# Minibinder design review: a Nitrospina phosphoribosyltransferase domain

The target is a phosphoribosyltransferase domain-containing protein from Nitrospina sp.

Target sequence: MGIHHNNYNYTFEEYESDIKSLKDMLRGIKNIHLIAMYRGSIPIVVHLSNLLNCEMSIIKLEISNSNALNKEELKDEIEINDECLDELLSISKKMNKGFYLKRETYKPSTINVPQFISNNFKETDSLVVIDDIYKTGKTIGLIQQLMKEEYSNHSVRYYSLFGRKNDDGVVYLKENDKKWVTFPWEK

Starting minibinder sequence: MTEFEKKVEKKKEEIKSIAENEELSKDETVQKVVDLLKETTKFSMLFLKVANFLLEIDDILEKR

A model of the two together, with the target as the first chain:
């Protein structure tokens, strides 16, 4: 019995209900500007920005050198046997390419920095960061640090569709009990 | 192919053309695709099918 066999099939009807709830939670915010976390939240934020008739921006986490990951760093981040890991690392080096496992972002040995693709915030904008799934808070913590350091004059709020109880101030609509979520657009 | 499916395929081809344009930076490419998607979002079913393709453009961008 593997953890990866426990999938939650997120239906279009559930999504529509949840996005309407999220819209209602946000509609009282003046001068709202949505921020999509690259990549998974982009469909959500595009849809929501049209429902709220507001601007949006995209923030990404630069993963500077995934092909520099070594075996010990990978074993610390994921549960994988040594033979499979050696094969993945050999393929990565042979192709001079990084890789992703199980939709999780690896931390390379270099520092990752959150970066806006474009940034046209007005000084009066209230910023709302939208994620699809809040997991460990690693990515959101880096974004929160950027926002505190560079955008301290803005109100910033953090939401996700799926999440869990947290001290990061991320408001979520649905509890994620460590199941894999399949979104309606991924089918 | 239904009329709906034809619309989806046309939008996917437009997105692919943008993603394959090496005159655009990767950031400019993502922004243009997002702008295109915002124009089509009142078709929520159509939007979701086209938006899923956005999540796949990373392979195209890596190959450039």
């Amino acid at each position: 019995m593997g953890i990866h066999h426990n999938n939650y099939n997120y239906t279009f009807e559930e999504y529509e209900s949840d996005i309407k709830s999220l819209k209602d939670m946000l509609r009282g915010i003046k001068n709202i500007h949505l921020i999509a976390m690259y990549r998974g939240s982009i469909p959500i934020v595009v849809h929501l920005s049209n429902l709220l008739n507001c601007e949006m921006s995209i923030i990404k986490l630069e993963i500077s050198n995934s092909n520099a990951l070594n075996k010990e760093e990978l074993k610390d981040e994921i549960e994988i046997n040594d033979e499979c890991l050696d094969e993945l690392l050999s393929i990565s080096k042979k192709m001079n390419k990084g890789f992703y496992l199980k939709r999780e972002t690896y931390k390379p040995s270099t520092i990752n920095v959150p970066q806006f693709i474009s940034n046209n915030f007005k000084e009066t904008d209230s910023l709302v960061v939208i994620d699809d799934i809040y997991k460990t808070g690693k990515t959101i913590g880096l974004i929160q640090q950027l926002m505190k350091e560079e955008y301290s004059n803005h109100s910033v709020r953090y939401y996700s569709l799926f999440g869990r109880k947290n001290d990061d101030g991320v408001v979520y609509l649905k509890e994620n009990d460590k199941k894999w979520v399949t979104f309606p657009w991924e089918k | 192919m239904t009329e709906f499916e034809k619309k989806v395929e046309k939008k996917k081809e437009e997105i692919k053309s943008i993603a394959e344009n090496e005159e655009l930076s990767k950031d400019e490419t993502v922004q243009k695709v997002v702008d295109l998607l915002k124009e089509t979002t009142k078709f929520s079913m159509l939007f979701l099918k086209v938006a899923n393709f956005l999540l796949e453009i990373d392979d195209i961008l890596e190959k450039r």

All structures here are computed, and every effect on binding is predicted from them rather than measured.

## The contact faces of helices 2 and 3

The first step combines D27E and L54H. Binder D27, on helix 2, forms a salt bridge with target K60 and touches I117, while binder L54, on helix 3, rests against target I42. If tested, the pair should come out behind the starting design, which stays the parent sequence. No reliable bound structure emerges, so the cause is uncertain, though polar histidine may be a poor partner for isoleucine.

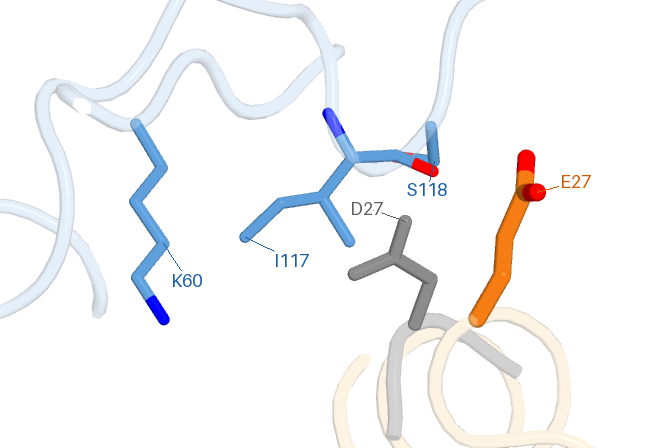
D27E is shown with the old side chain in gray, the new one in orange, and target K60, I117 and S118 in blue. Dashes in these pictures mark polar contacts in a single prediction; the text goes by what most predictions agree on, which may be fewer bonds.

V34L and L48I alter two hydrophobic contacts: binder V34 lies against target M56 and I58, and binder L48 against target F12 and W185. Modeled together, they appear to impair binding severely. The variant cannot be placed with confidence. Leucine may be too large for the valine's site, but this step does not separate the two substitutions.

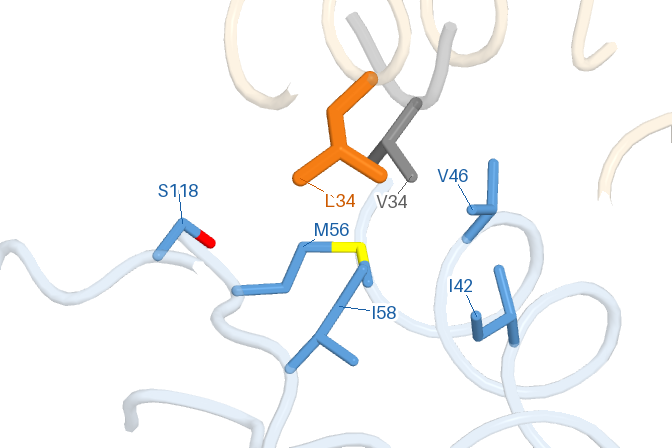
V34L is shown among target I42, V46, M56, I58 and S118.

L48F and L54D replace the helix 3 leucines that meet target F12 and W185, and target I42, respectively. The predicted verdict is destabilizing for binding. Again there is no dependable structure to inspect. Setting a charged aspartate against a hydrocarbon side chain is one plausible cost, and the bulk of phenylalanine is another.

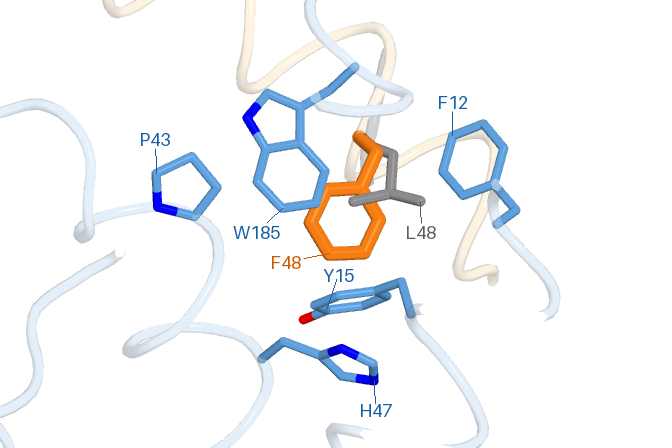
L48F is shown with target F12, Y15, P43, H47 and W185.

## Polar positions in and around the interface

Q31E changes a helix 2 glutamine that hydrogen-bonds to target S118, and K42D reverses the charge of a loop residue with no lasting target contact. The computed call is about neutral, and the parent sequence is kept. Binder E31 preserves the hydrogen bond and reaches target I117, while binder K38 loses its bond to the backbone of target C54. The added negative charge seems tolerated.

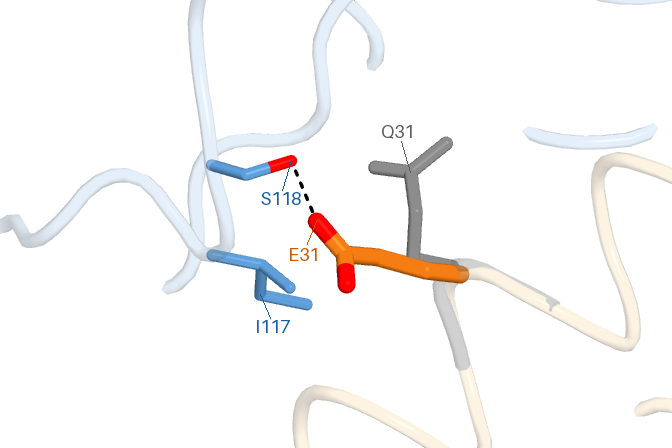
Q31E is shown beside target I117 and S118.

K63A trims a lysine near the end of helix 3 that has no regular partner on the target. The model says the interface stays about as strong, and the substitution is not carried forward. Alanine is equally uninvolved, which probably explains the result. Elsewhere, binder L37 picks up target V46 and binder M45 leaves target F12.

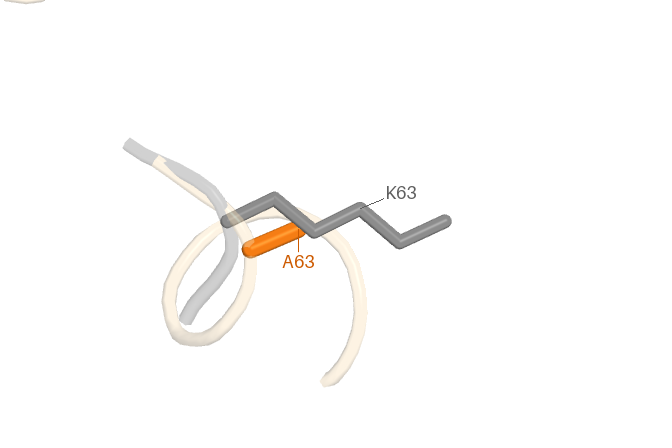
K63A is shown with no target residue near enough to draw.

## The start of helix 3 and its neighbors

S44P replaces a serine at the start of helix 3 that only grazes target F12. This variant is expected to come out ahead, and it becomes the parent sequence. The proline ring now sits against F12. Binder L37, F47 and L48 gain target V46, W185 and P184, respectively, although F47 leaves V46 and binder K38 loses hydrogen bonds to target S49 and C54. Proline is well tolerated in a helix's first turn, and it probably steadies the backbone while offering the aromatic ring a nonpolar surface.

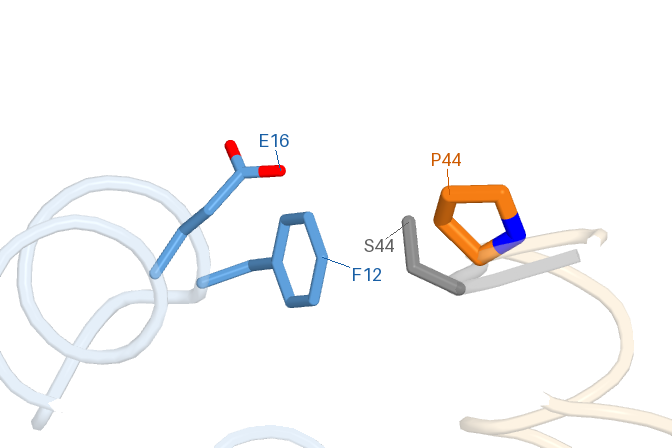
S44P is shown with target F12 and E16.

P44A exchanges that proline, which lies against target F12, for alanine. As modeled, it appears to impair binding greatly. Alanine still touches F12, but binder F47 loses target W185. Merely reaching F12 thus seems insufficient, and the shape or rigidity of proline is likely what matters.

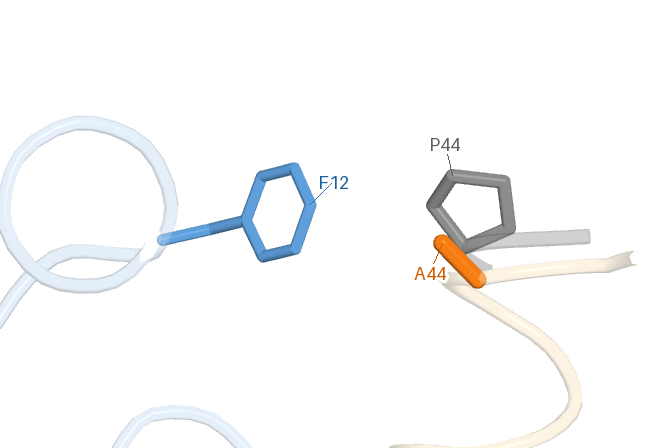
P44A is shown next to target F12.

V30L and F47W enlarge two binder residues: V30 touches target Y38 and I117, and F47 touches target P43, H47 and W185. The prediction is strongly destabilizing for binding. Both new side chains keep those partners, with L30 adding target I58 and W47 adding target Y15. However, binder D27 loses its salt bridge, binder V34 loses target I58, and binder L37 loses target V46. Extra bulk at one or both sites may unseat helix 2.

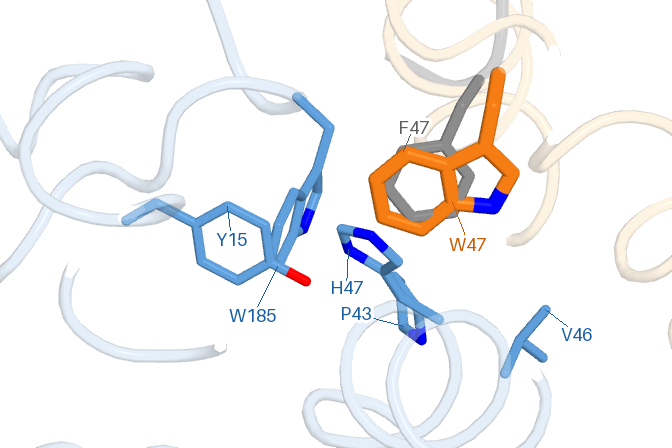
F47W is shown among target Y15, P43, V46, H47 and W185.

The next step pairs P44A with F47M, removing the proline at target F12 and the aromatic ring at target P43, H47 and W185. The computed call is highly unfavorable. The complex is too uncertain to read contacts from. Since P44A alone already carries a large predicted penalty, little can be concluded about methionine.

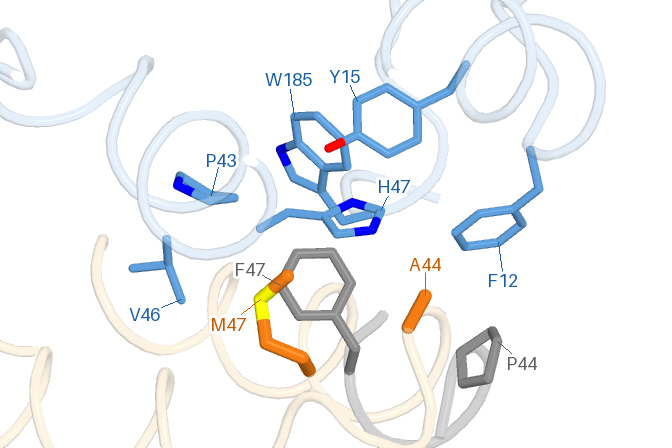
F47M and P44A are shown with target F12, Y15, P43, V46, H47 and W185.

## Along the target's loops

A51S and L55Y add hydroxyl groups to helix 3, where A51 meets target P43 and W185, and L55 meets target R39 and W185. The model says the pair strengthens the interface, and both enter the parent sequence. Serine keeps the alanine's partners. Tyrosine lies along target R39 and E186 and hydrogen-bonds to the latter, while binder L54 gains target P43. A ring with a polar tip plausibly suits these charged loop residues, though neither substitution is tested alone.

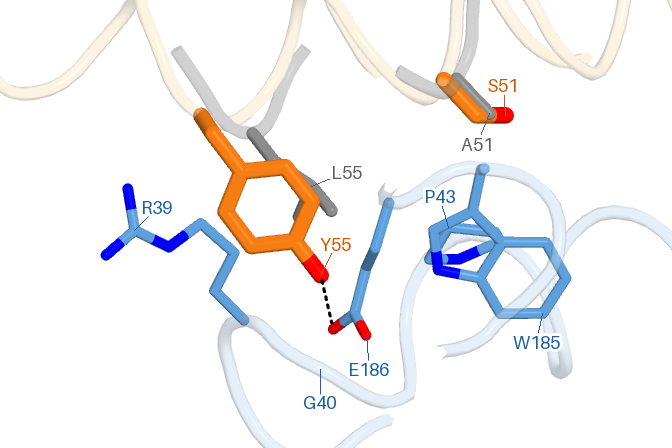
L55Y and A51S are shown with target R39, G40, P43, W185 and E186.

D27E now comes with L54Y. In the parent sequence, D27 engages target K60 and I117, and L54 covers target I42 and P43. If tested, this variant should fall behind. Binder E27 touches target S118 and gives up the salt bridge, while binder Y54 contacts target R39 and I42. Binder V30 loses target Y38, and binder V34 loses target I42 and I58. A new salt bridge from binder E62 to target K60 apparently cannot make up for the disturbed fit of helix 2.

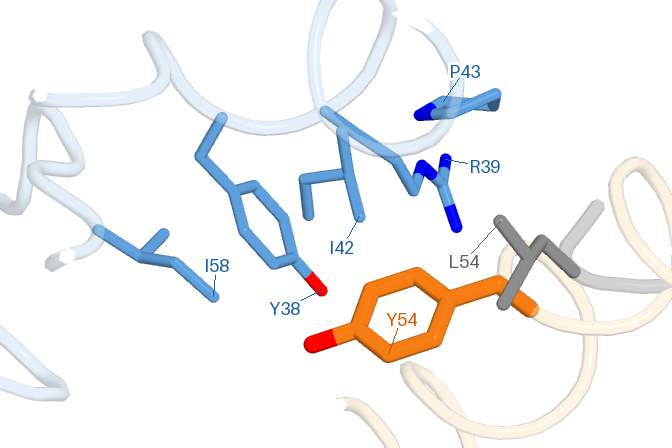
L54Y is shown among target Y38, R39, I42, P43 and I58.

L48F and Y55F replace the leucine at target F12, P184 and W185 and the tyrosine at target R39 and E186. In the model, they appear to impair binding. Binder F48 trades target P184 for Y15. Binder F55 touches target R39, G40, P43 and W185 and makes a backbone hydrogen bond to R39, but the bond to E186 disappears. The missing hydroxyl, the larger residue at 48, or both could be responsible.

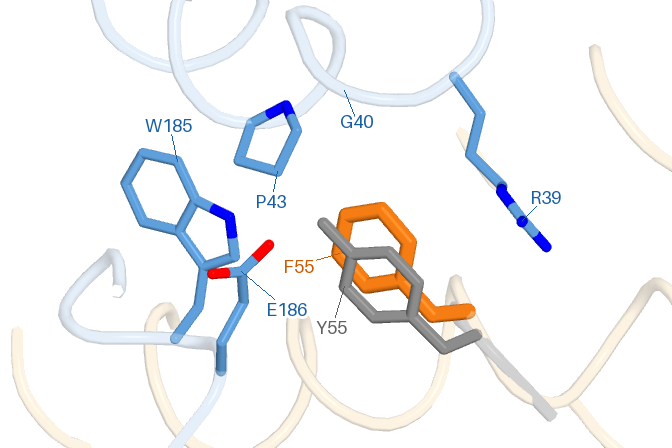
Y55F is shown with target R39, G40, P43, W185 and E186.

Q31L replaces the glutamine that hydrogen-bonds to target S118, and L48I reshapes the side chain at target F12, P184 and W185. The predicted verdict is stabilizing for binding, and both are carried forward. Binder L31 leans on target I117, and binder I48 retains target F12 and P184. Hydrophobic contact at 31 may be worth more than the hydrogen bond, although credit cannot be divided. The result also points toward V34L as the liability in its earlier pairing with L48I, albeit in a different parent sequence.

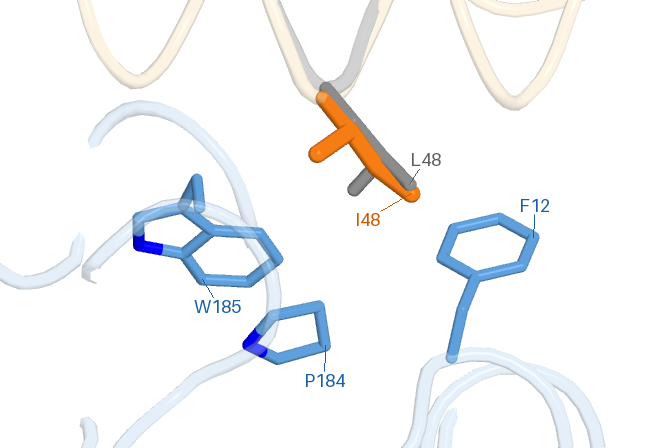
L48I is shown with target F12, P184 and W185.

## Helix 2 and the target helix around N50

T40V and T41V swap hydroxyls for methyl groups at the end of helix 2. Binder T40 has no consistent target contact, whereas T41 touches target V46 and H47 and hydrogen-bonds to N50. The computed call is favorable, and this becomes the parent sequence. Binder V40 still has no steady partner, while V41 nestles against the threonine's former partners without the hydrogen bond. Binder F47 gains target V46 as binder K38 leaves it. This patch seems to prefer a nonpolar side chain despite the nearby asparagine.

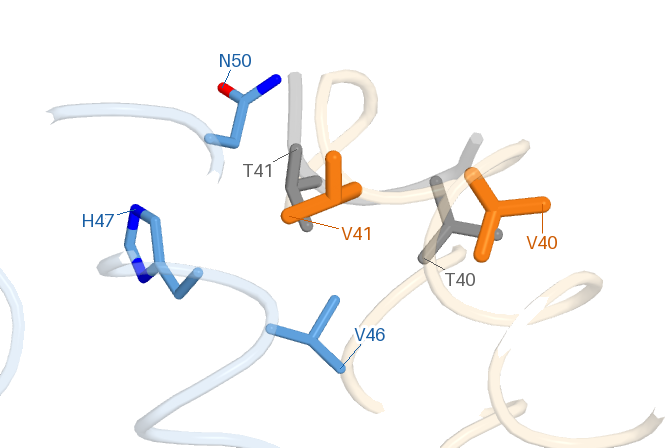
T41V and T40V are shown with target V46, H47 and N50.

V41T alone reverts the valine that lies against target V46, H47 and N50. The model says this weakens the interface sharply. Threonine recovers the hydrogen bond to N50 but loses H47, and binder F47 leaves target V46. This isolates position 41 as important. As the two side chains are similar in shape, the likely explanation is that the hydrogen bond does not repay the cost of taking a hydroxyl out of water.

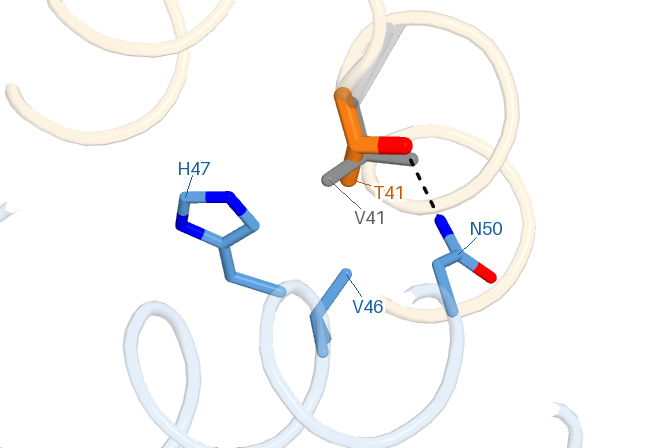
V41T is shown beside target V46, H47 and N50.

V30M joins V41T, changing the valine at target Y38 and I117 as well as the one at target V46, H47 and N50. The pair is expected to come out behind the parent sequence. Binder M30 keeps only target Y38, binder V34 loses target I58, and binder T41 again bonds to target N50. The drop is smaller than with V41T alone, perhaps because threonine keeps target H47 here, but the contacts do not settle methionine's role.

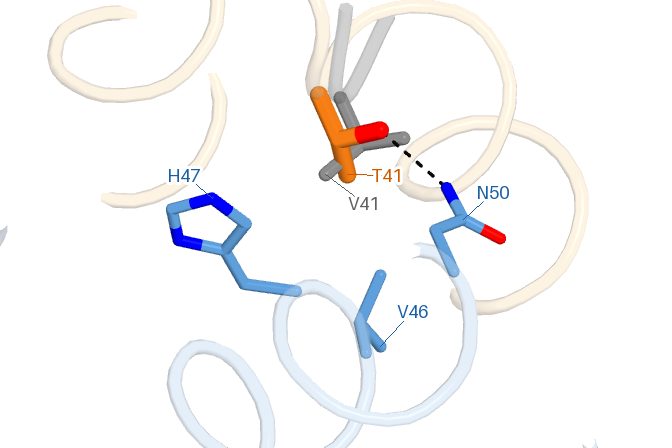
V41T is shown with target V46, H47 and N50 drawn nearby.

K32E reverses a helix 2 charge that has no steady target partner, alongside V41T at target V46, H47 and N50. Modeled together, they appear to impair binding severely. Binder E32 makes no lasting contact either. Binder T41 bonds to target N50 but loses H47, and binder F47 loses target V46. The resemblance to V41T alone suggests that threonine accounts for most of the loss.

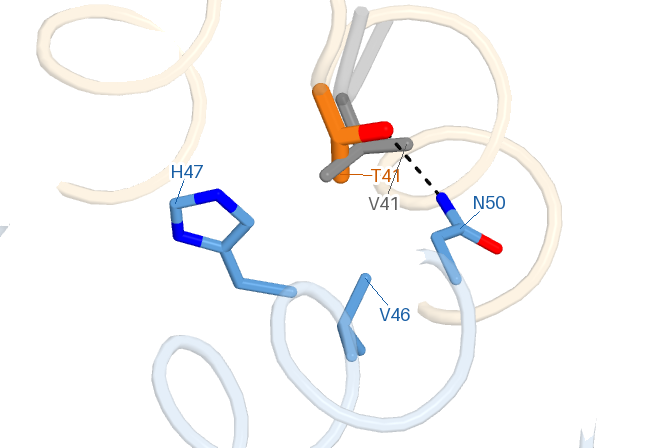
V41T is shown in close-up with target V46, H47 and N50.

## The whole interface

The best design carries Q31L, T40V, T41V, S44P, L48I, A51S and L55Y. It is predicted to bind far better than the starting sequence, and its interface is modeled with confidence.

Final sequence: MTEFEKKVEKKKEEIKSIAENEELSKDETVLKVVDLLKEVVKFPMLFIKVSNFLYEIDDILEKR

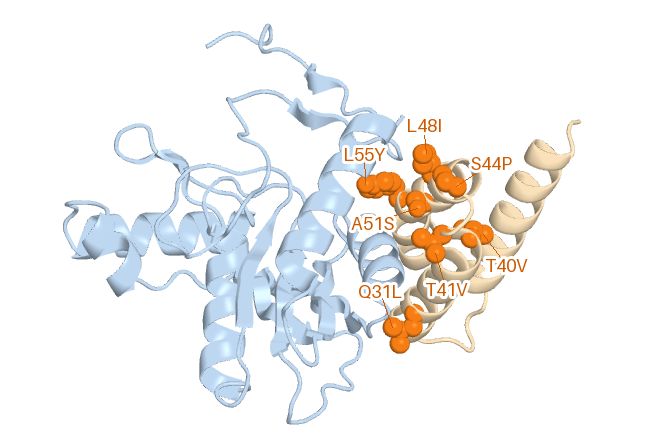
The final complex is shown with the target in pale blue, the binder in pale orange, and side chains that differ from the start as orange spheres.

The predictions favor two helices presenting closely fitted, mostly nonpolar side chains. The firmest preferences, each isolated by a single substitution, are valine at binder position 41, against target V46, H47 and N50, and proline at 44, against target F12. Paired steps support leucine at 31 for target I117, isoleucine at 48 for target F12 and P184, a small residue at 51 for target P43 and W185, and tyrosine at 55 for target R39 and E186.

Binder V30, V34, L37, F47 and L54 complete the hydrophobic face. The modeled polar anchors are binder D27 to target K60, binder N52 to the backbone of target W185, and binder D58 to target Y38 and R39, though N52 and D58 are never varied.

The predictions argue against threonine at 41 and alanine at 44. Less certainly, because the evidence comes from pairs, they disfavor glutamate at 27, larger side chains at 30, 34, 47 and 48, and histidine, aspartate or tyrosine at 54. On this target, a new contact appears to be of little use if it costs the fit of the residues around it.